# Shaping a nanobody against a bacterial aspartic protease

The target is a clan AA aspartic protease from a Bacteroidales bacterium. Its site combines a largely nonpolar helical surface, neighboring strands and several loops.

Target sequence: MIVKIPFQIIELESQSYHIVVDGKVDGIKLAFIIDTGASRTIIDKCYAEKLEKLPFGTETPMATGLSAEQIPVELYNISLLKLKDVPFKDVQVLTADLNPINEVYSKITGKKIGGLIGCDFLMKNIKTIDFKGKCLKVSKEK

Starting nanobody sequence: QVQLVESGGGLVQAGGSLRLSCAASGSLFGAIQVGWYRQAPGKQRELVAAIWSVGIIYYADSVKGRFTLSRDNAKNTVYLQMNSLKPEDTAVYYCNVLSDYNYWGQGTQVTVSS

Co-folded model of the target and the binder:
């Protein structure tokens, strides 16, 4: 069965088109950019306060992990992510400070971005990005 | 795991230009959002410019119109082109991920003489 998640196409400056989907993280409303150029899904760090922190890549015993050679990144679990009304359980995310992106994005569009949906999520969950139909297509029978 | 290395600093006269490089290694380059920060003696570290994979770029007001940030995904590198440099731009410049401020490299010194 194919479920459709409607999205908006928003033009930021200079013919920069973004796919935006309204959604929820554990009941909290936020908007997501669909970002096929990102390998991992990111949520604004301000939403990570209540999320379960997961072990990720940082478990390697790096004697110098405190200094210049590697930056540890932290992985979090979202128990329930909704894109529109379509639920996804146990979605793993990284965090970033999205205030700088929103300094630009909110002033131009009036929308506040709470996350970037990357290829990790898309490859696992999304069958099709349909630009003409303005929707994501999801197979729910797997 | 991501490893970021800054380079390109130096001594330059006011009005001059420098290009800083932030070279990334590791499997997460396309997932990270990168910022250039600077810290002048006796001051707090401040975000100067930031770039996201979606092509959105932020500049602090103090550098708008003078600094240009760009990303070369083929080389896993973010560049900060600094033009019309002023003595007040003198600082150690760091690149870092926007998601974790706990780890800082050595940075690259930029000194702008009058």
């Amino acid at each position: 069965m194919i479920v459709k998640i409607p999205f908006q196409i928003i033009e930021l400056e200079s013919q920069s088109y973004h796919i935006v989907v309204d959604g929820k993280v554990d009941g909290i409303k936020l908007a997501f950019i669909i970002d096929t150029g990102a390998s991992r899904t990111i949520i604004d760090k301000c939403y990570a306060e209540k999320l379960e922190k997961l072990p990720f890549g940082t478990e390697t015993p790096m004697a110098t992990g405190l200094s210049a050679e590697q930056i540890p990144v932290e992985l979090y679990n979202i128990s329930l992510l909704k894109l529109k009304d379509v639920p996804f359980k146990d979605v793993q995310v990284l965090t970033a400070d999205l205030n700088p992106i929103n300094e630009v994005y909110s002033k131009i569009t009036g929308k506040k971005i709470g996350g970037l949906i990357g290829c990790d999520f898309l490859m696992k969950n999304i069958k099709t990005i349909d630009f003409k139909g303005k929707c994501l297509k999801v197979s729910k029978e797997k | 795991q991501v490893q970021l290395v800054e380079s390109g600093g130096g001594l330059v006269q006011a009005g001059g230009s420098l290009r800083l490089s932030c070279a990334a290694s590791g499997s997460l380059f396309g997932a990270i959002q990168v910022g250039w920060y600077r810290q002048a003696p006796g001051k707090q570290r401040e975000l100067v410019a930031a770039i996201w994979s979606v092509g959105i770029i932020y500049y602090a007001d103090s550098v708008k119109g003078r600094f240009t940030l760009s990303r070369d995904n083929a080389k896993n590198t973010v560049y900060l082109q600094m033009n019309s440099l002023k003595p007040e731009d003198t600082a150690v410049y760091y690149c870092n991920v926007l998601s974790d401020y706990n780890y800082w490299g050595q940075g690259t010194q930029v000194t702008v003489s009058s």

Numbering is sequential along each chain and follows no antibody scheme. At the start, the binder's CDR2 loop meets target H18, D35 and the helix from P100 to Y105, while CDR3 reaches target I71.

Nothing here was measured in an experiment: structures and binding outcomes alike are computational predictions. Each round makes substitutions in the template, the best design so far, and they carry forward only if the variant ranks higher.

## Round 1: I56R

Can arginine replace isoleucine at binder position 56? The variant ranks lower. I56 sits among target L12, H18, I101, V104 and Y105, whereas the arginine variant has no reliable pose. This mostly nonpolar patch probably accommodates a charge poorly.

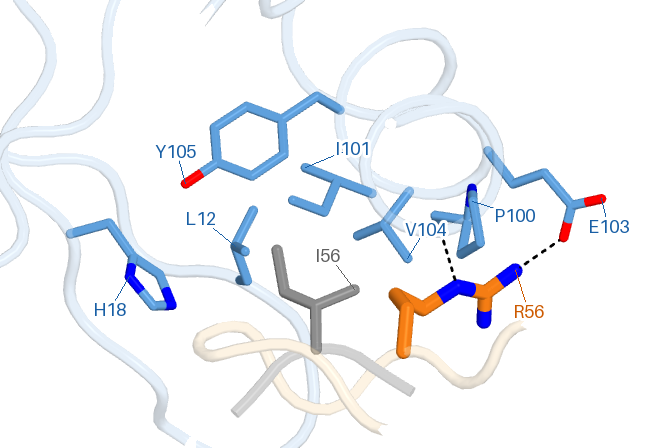
I56R, with the old side chain gray, the new one orange, and target residues including L12, H18 and Y105 blue. Each close-up shows one of several predicted models, with close polar atoms joined by dashes; a bond that most other predictions lack is treated as absent in the text.

## Round 2: S99G

What happens when S99G removes a CDR3 side chain? The modelled interaction gets weaker. Serine only grazes target T95 and A96, yet with glycine the binder cannot be placed confidently. Added loop flexibility may be the cost.

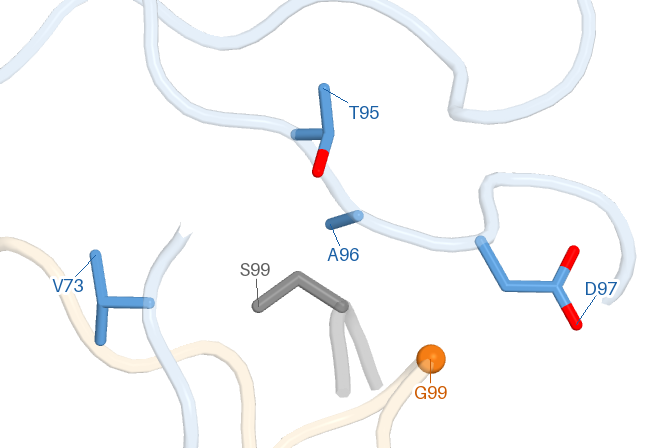
S99G beside target V73, T95, A96 and D97.

## Round 3: L28F+G30S

How does CDR1 take the larger residues of L28F+G30S? This pair ranks below the template. Binder L28 has no lasting target contact, and G30 just brushes target G37. The variant's placement is uncertain, and those sparse contacts do not explain why.

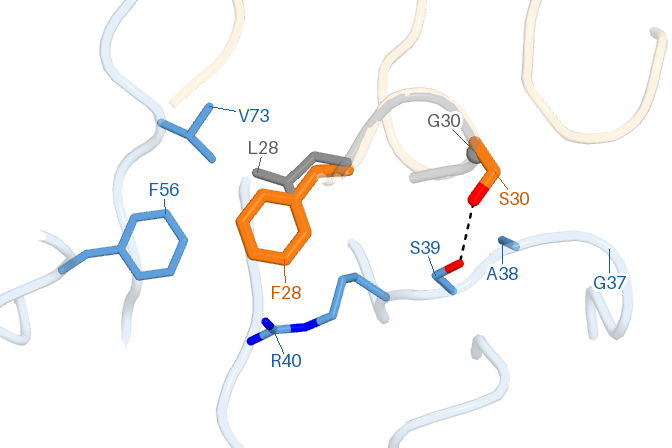
L28F+G30S with the target loop from G37 to R40.

## Round 4: V54D+Y58F

What follows when V54D+Y58F adds a charge and removes a hydroxyl in CDR2? The predicted interaction weakens. V54 lies against target H18 and D35, with a backbone hydrogen bond to H18, while binder Y58 rests on target P100. No dependable pose remains. The new aspartate might repel D35, but neither substitution is tested alone.

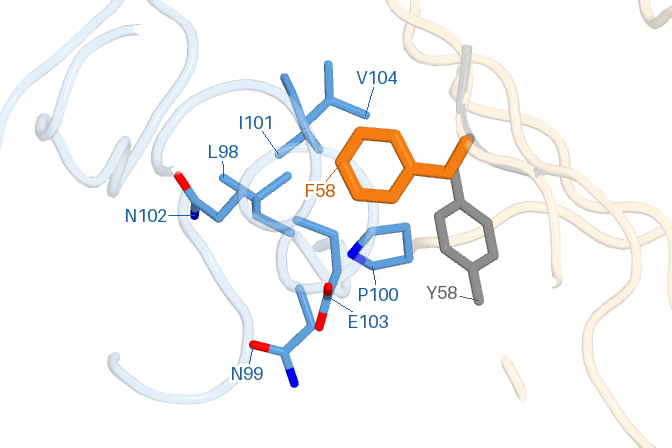
Y58F laid onto the earlier pose, near target P100, E103 and V104.

## Round 5: Y103H

Can histidine stand in for the binder's Y103? Y103H ranks lower. The CDR3 tyrosine leans on target I71, while the histidine variant has no clear binding arrangement. A smaller, more polar ring may cover that isoleucine less well.

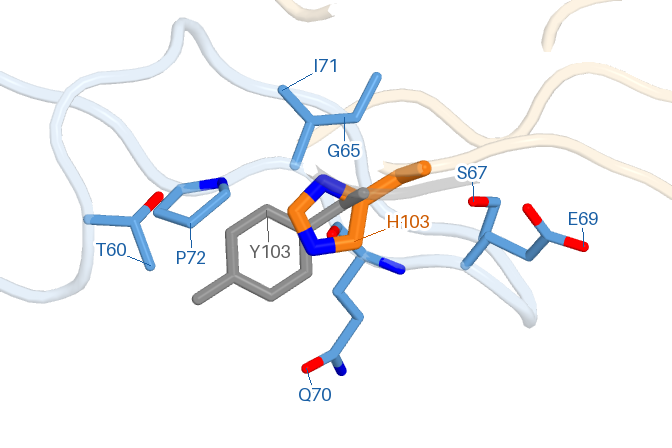
Y103H beside target Q70, I71 and P72.

## Round 6: Q33K

What does the positive charge of Q33K do in CDR1? It weakens the modelled interaction. Glutamine lightly touches target I42 and L116, and with lysine the pose becomes uncertain. Those hydrocarbon neighbors probably offer a charge little compensation for lost water.

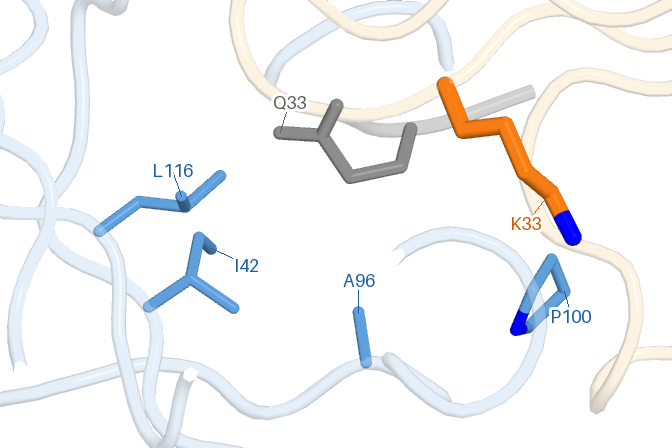
Q33K with target I42, A96, P100 and L116.

## Round 7: Q33R+S99G

How does the binder fare with Q33R+S99G? It ranks lower. The original residues make glancing contacts, Q33 with target I42 and L116, and S99 with target T95 and A96. The variant cannot be positioned reliably. Since S99G loses ground alone, arginine's own effect is unresolved.

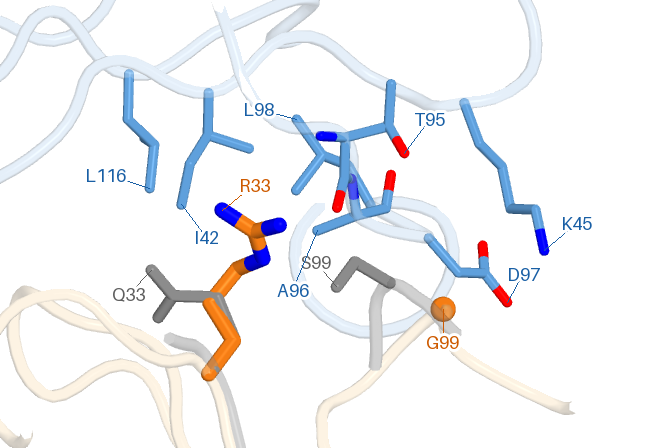
Q33R+S99G laid onto the earlier pose, with target I42, T95, A96 and L116.

## Round 8: W52S+I56F

What if W52S+I56F removes one aromatic side chain from CDR2 and adds another? The modelled interaction gets weaker. W52 covers target P100 and I101, and binder I56 also meets I101. The variant lacks a trustworthy pose. Serine may leave a gap, or phenylalanine may crowd the helix.

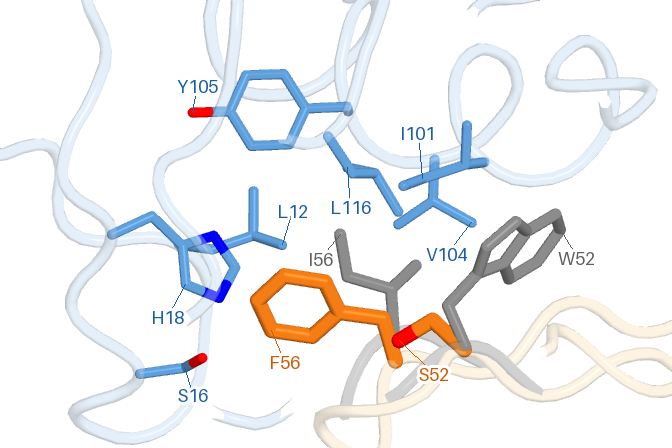
W52S+I56F laid onto the earlier pose, with target L12, H18, I101 and Y105.

## Round 9: N96D+Y103T

Does N96D+Y103T suit CDR3? The design falls in rank. Binder N96 has no consistent partner on the target, whereas Y103 contacts target I71. The new contacts cannot be read with confidence. Threonine may be too short to replace the ring, though the added charge could also matter.

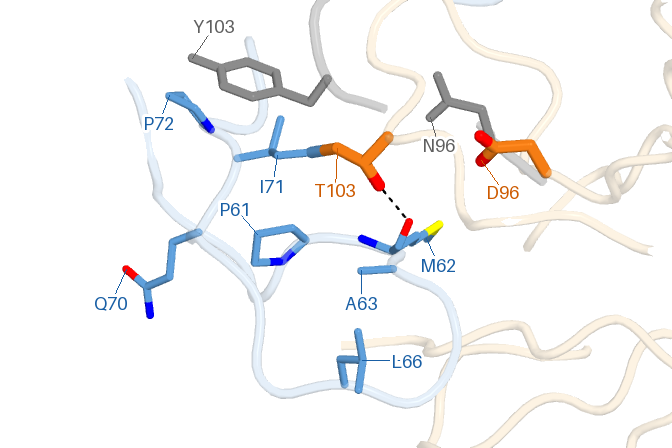
N96D+Y103T with target L66, Q70, I71 and P72.

## Round 10: Y101D+Y103N

What comes of exchanging two CDR3 tyrosines through Y101D+Y103N? Predicted binding is weaker. Binder Y101 makes no steady contact in the template, Y103 meets target I71, and the variant has no settled pose. Every Y103 replacement accompanies a loss, suggesting that its broad ring is useful, although only Y103H isolates the position.

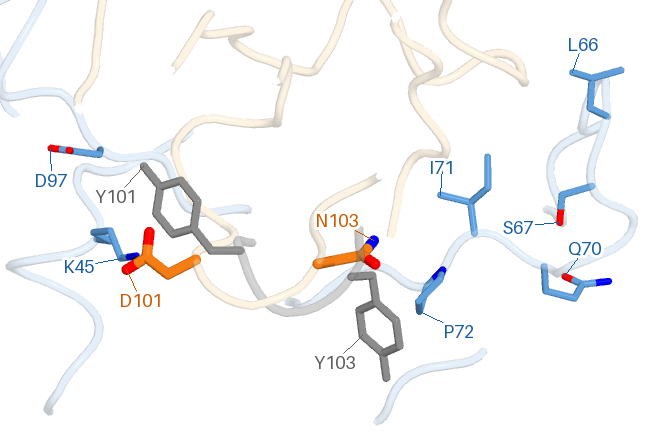
Y101D+Y103N near target Q70, I71, P72 and D97.

## Round 11: S53V+V54F

How does CDR2 respond to the nonpolar bulk of S53V+V54F? The pair ranks lower. Binder S53 hydrogen-bonds to target D35 and touches target G37, while V54 fits against target H18 and D35. No convincing pose emerges afterward. Valine lacks serine's hydroxyl and phenylalanine may be too large, so either could be responsible.

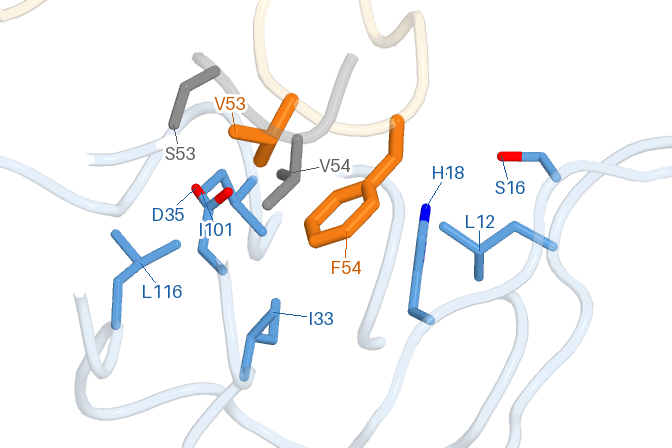
S53V+V54F with target H18, I33, D35 and I101.

## Round 12: V54K

What about lysine at binder position 54? V54K weakens the computed interaction. Valine's contacts with target H18 and D35 give way to an uncertain placement. Lysine could in principle pair with D35, but nearby target I33 and I101 may favor a compact, uncharged neighbor.

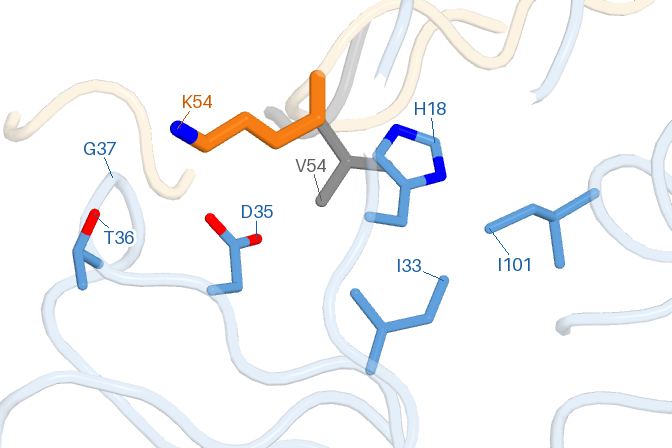
V54K laid onto the earlier pose, with target H18, I33, D35 and I101.

## Round 13: S53A

What happens when S53A removes just a hydroxyl from the binder? The variant ranks lower. Serine hydrogen-bonds to target D35, and the alanine version has no reliable pose. Because so little else changes, the result suggests that this bond helps locate CDR2.

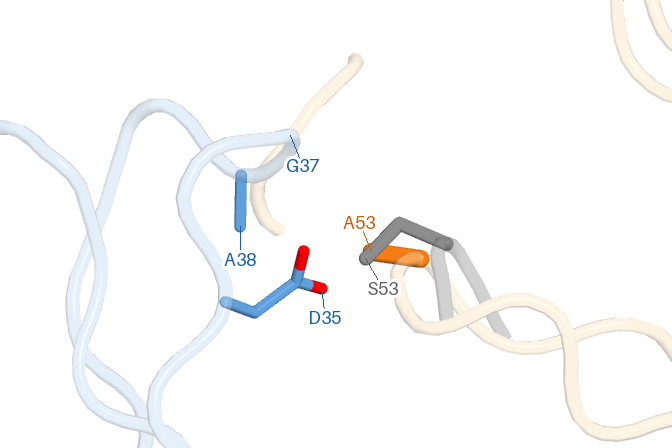
S53A beside target D35, G37 and A38.

## Round 14: V54E

Does glutamate fit binder position 54? With V54E, the modelled interaction gets weaker. Valine nestles against target H18 and D35, but the variant's position is unresolved. Since both charge signs lose here, burying a charge seems a better explanation than repulsion from D35 alone.

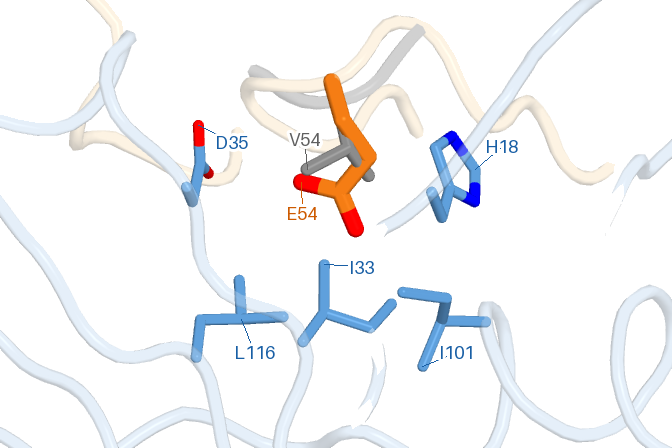
V54E laid onto the earlier pose, with target H18, I33 and D35.

## Round 15: L98F

What does an aromatic ring at binder position 98 do? L98F ranks far higher and becomes the template. Leucine only skims target A96, whereas phenylalanine presses against target I42, V73 and A96, probably filling nonpolar space beside CDR3.

The pose also shifts. Binder G30 gains a backbone-to-backbone hydrogen bond with target S39, binder I32 meets target I42, and binder W52 reaches the target's own L98. Some of the gain may come from this reseating.

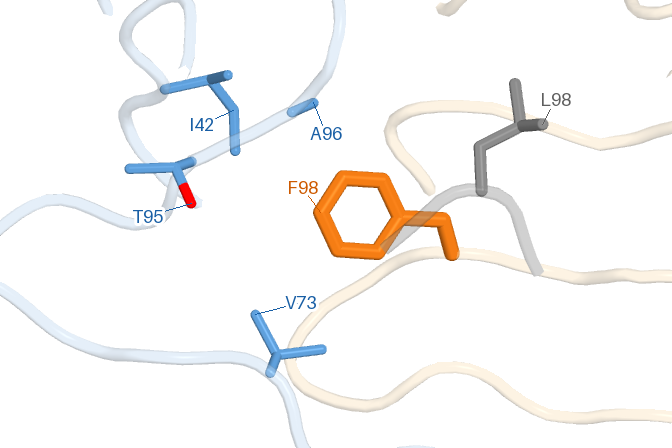
L98F with the old binder laid onto the new pose, beside target I42, V73, T95 and A96.

## Round 16: G30D+A31F

How does G30D+A31F affect the binder? It ranks far lower, so the template keeps L98F alone. D30 touches target S39 but lacks glycine's backbone hydrogen bond to it, and F31, like alanine, merely brushes target G37.

In CDR2, W52 trades target P100 for L116, S53 loses target A38, and V54 loses target I33. The larger CDR1 residues may disturb the wider fit, though their effects cannot be separated.

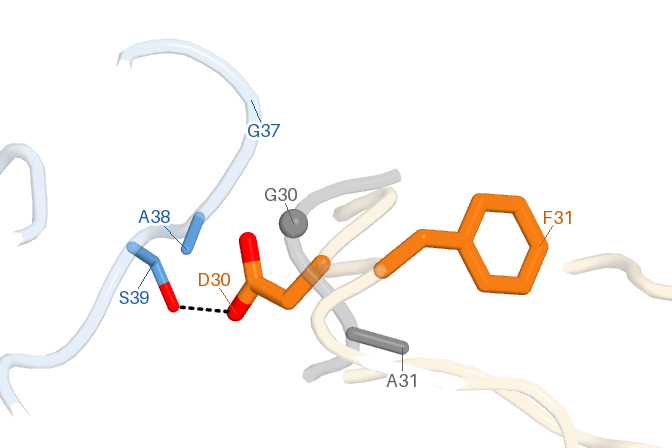
G30D+A31F beside target G37, A38 and S39.

## Round 17: W52Y+V54I

What results from shrinking one CDR2 residue and lengthening another with W52Y+V54I? The modelled interaction gets stronger, and both substitutions join L98F in the template.

Y52 retains target P100 and I101 while giving up target L98. I54 keeps the backbone hydrogen bond to target H18 and the contacts with H18, I33 and D35, and now also reaches I101. Its extra carbon may fill a small gap, but neither substitution can take sole credit. The gain comes even though binder D61 moves close to the similarly charged target E103.

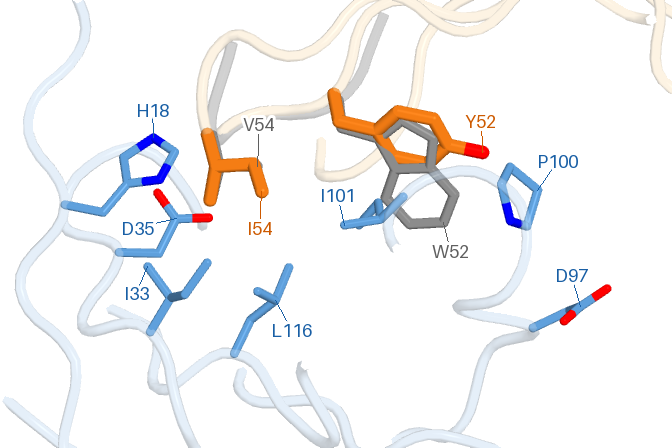
W52Y+V54I with target H18, I33, D35, P100 and I101.

## Round 18: A31F+N102D

How does A31F+N102D, spanning CDR1 and CDR3, compare? The predicted interaction is far weaker, and the template stands. Binder A31 scarcely contacts target G37, while binder N102 shares a backbone-to-backbone hydrogen bond with target I71. The variant yields no dependable pose. A31F appears in both large losses, which casts suspicion on bulk there without isolating it.

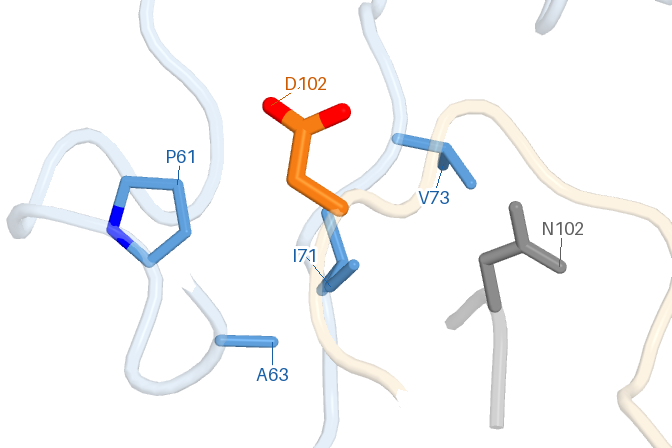
N102D laid onto the earlier pose, with target P61, A63, I71 and V73.

## What this target wants from a binder

The best design carries W52Y+V54I+L98F and ranks far higher than the start. Its predicted interface is moderately confident.

Final nanobody sequence: QVQLVESGGGLVQAGGSLRLSCAASGSLFGAIQVGWYRQAPGKQRELVAAIYSIGIIYYADSVKGRFTLSRDNAKNTVYLQMNSLKPEDTAVYYCNVFSDYNYWGQGTQVTVSS

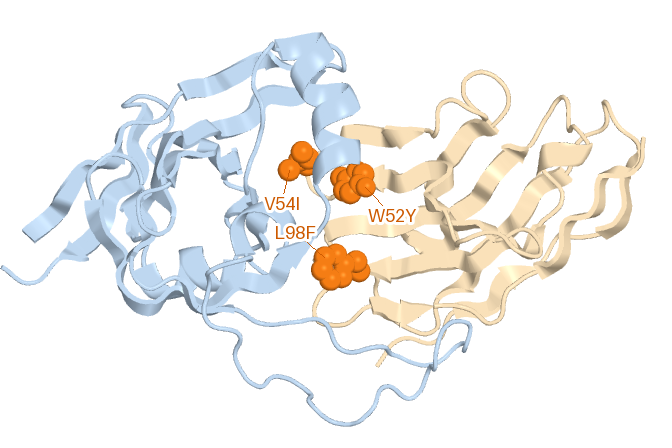
The final complex, with the target pale blue, the binder pale orange, and side chains that differ from the start as orange spheres.

The predictions favor nonpolar cover for the target helix, supplied by binder L47, Y52, I54, I56 and Y58. Position 52 appears to suit an aromatic ring, and positions 54 and 56 branched hydrocarbon side chains. Beside them, binder S53 provides a small hydrogen-bonding partner for target D35.

In CDR3, the clearest preference is phenylalanine at 98, against target V73 and A96, and tyrosine is favored at 103. In the final pose, binder Y101, Y103 and W104 meet target P72, Q70 and I71, respectively. Backbone hydrogen bonds link binder G30 to target S39 and binder N102 to target I71.

On the binder, the predictions argue against charges at 33, 54 and 56, glycine at 99, and loss of the hydroxyl at 53. Less certainly, because the evidence comes from paired substitutions, they favor keeping positions 30 and 31 small.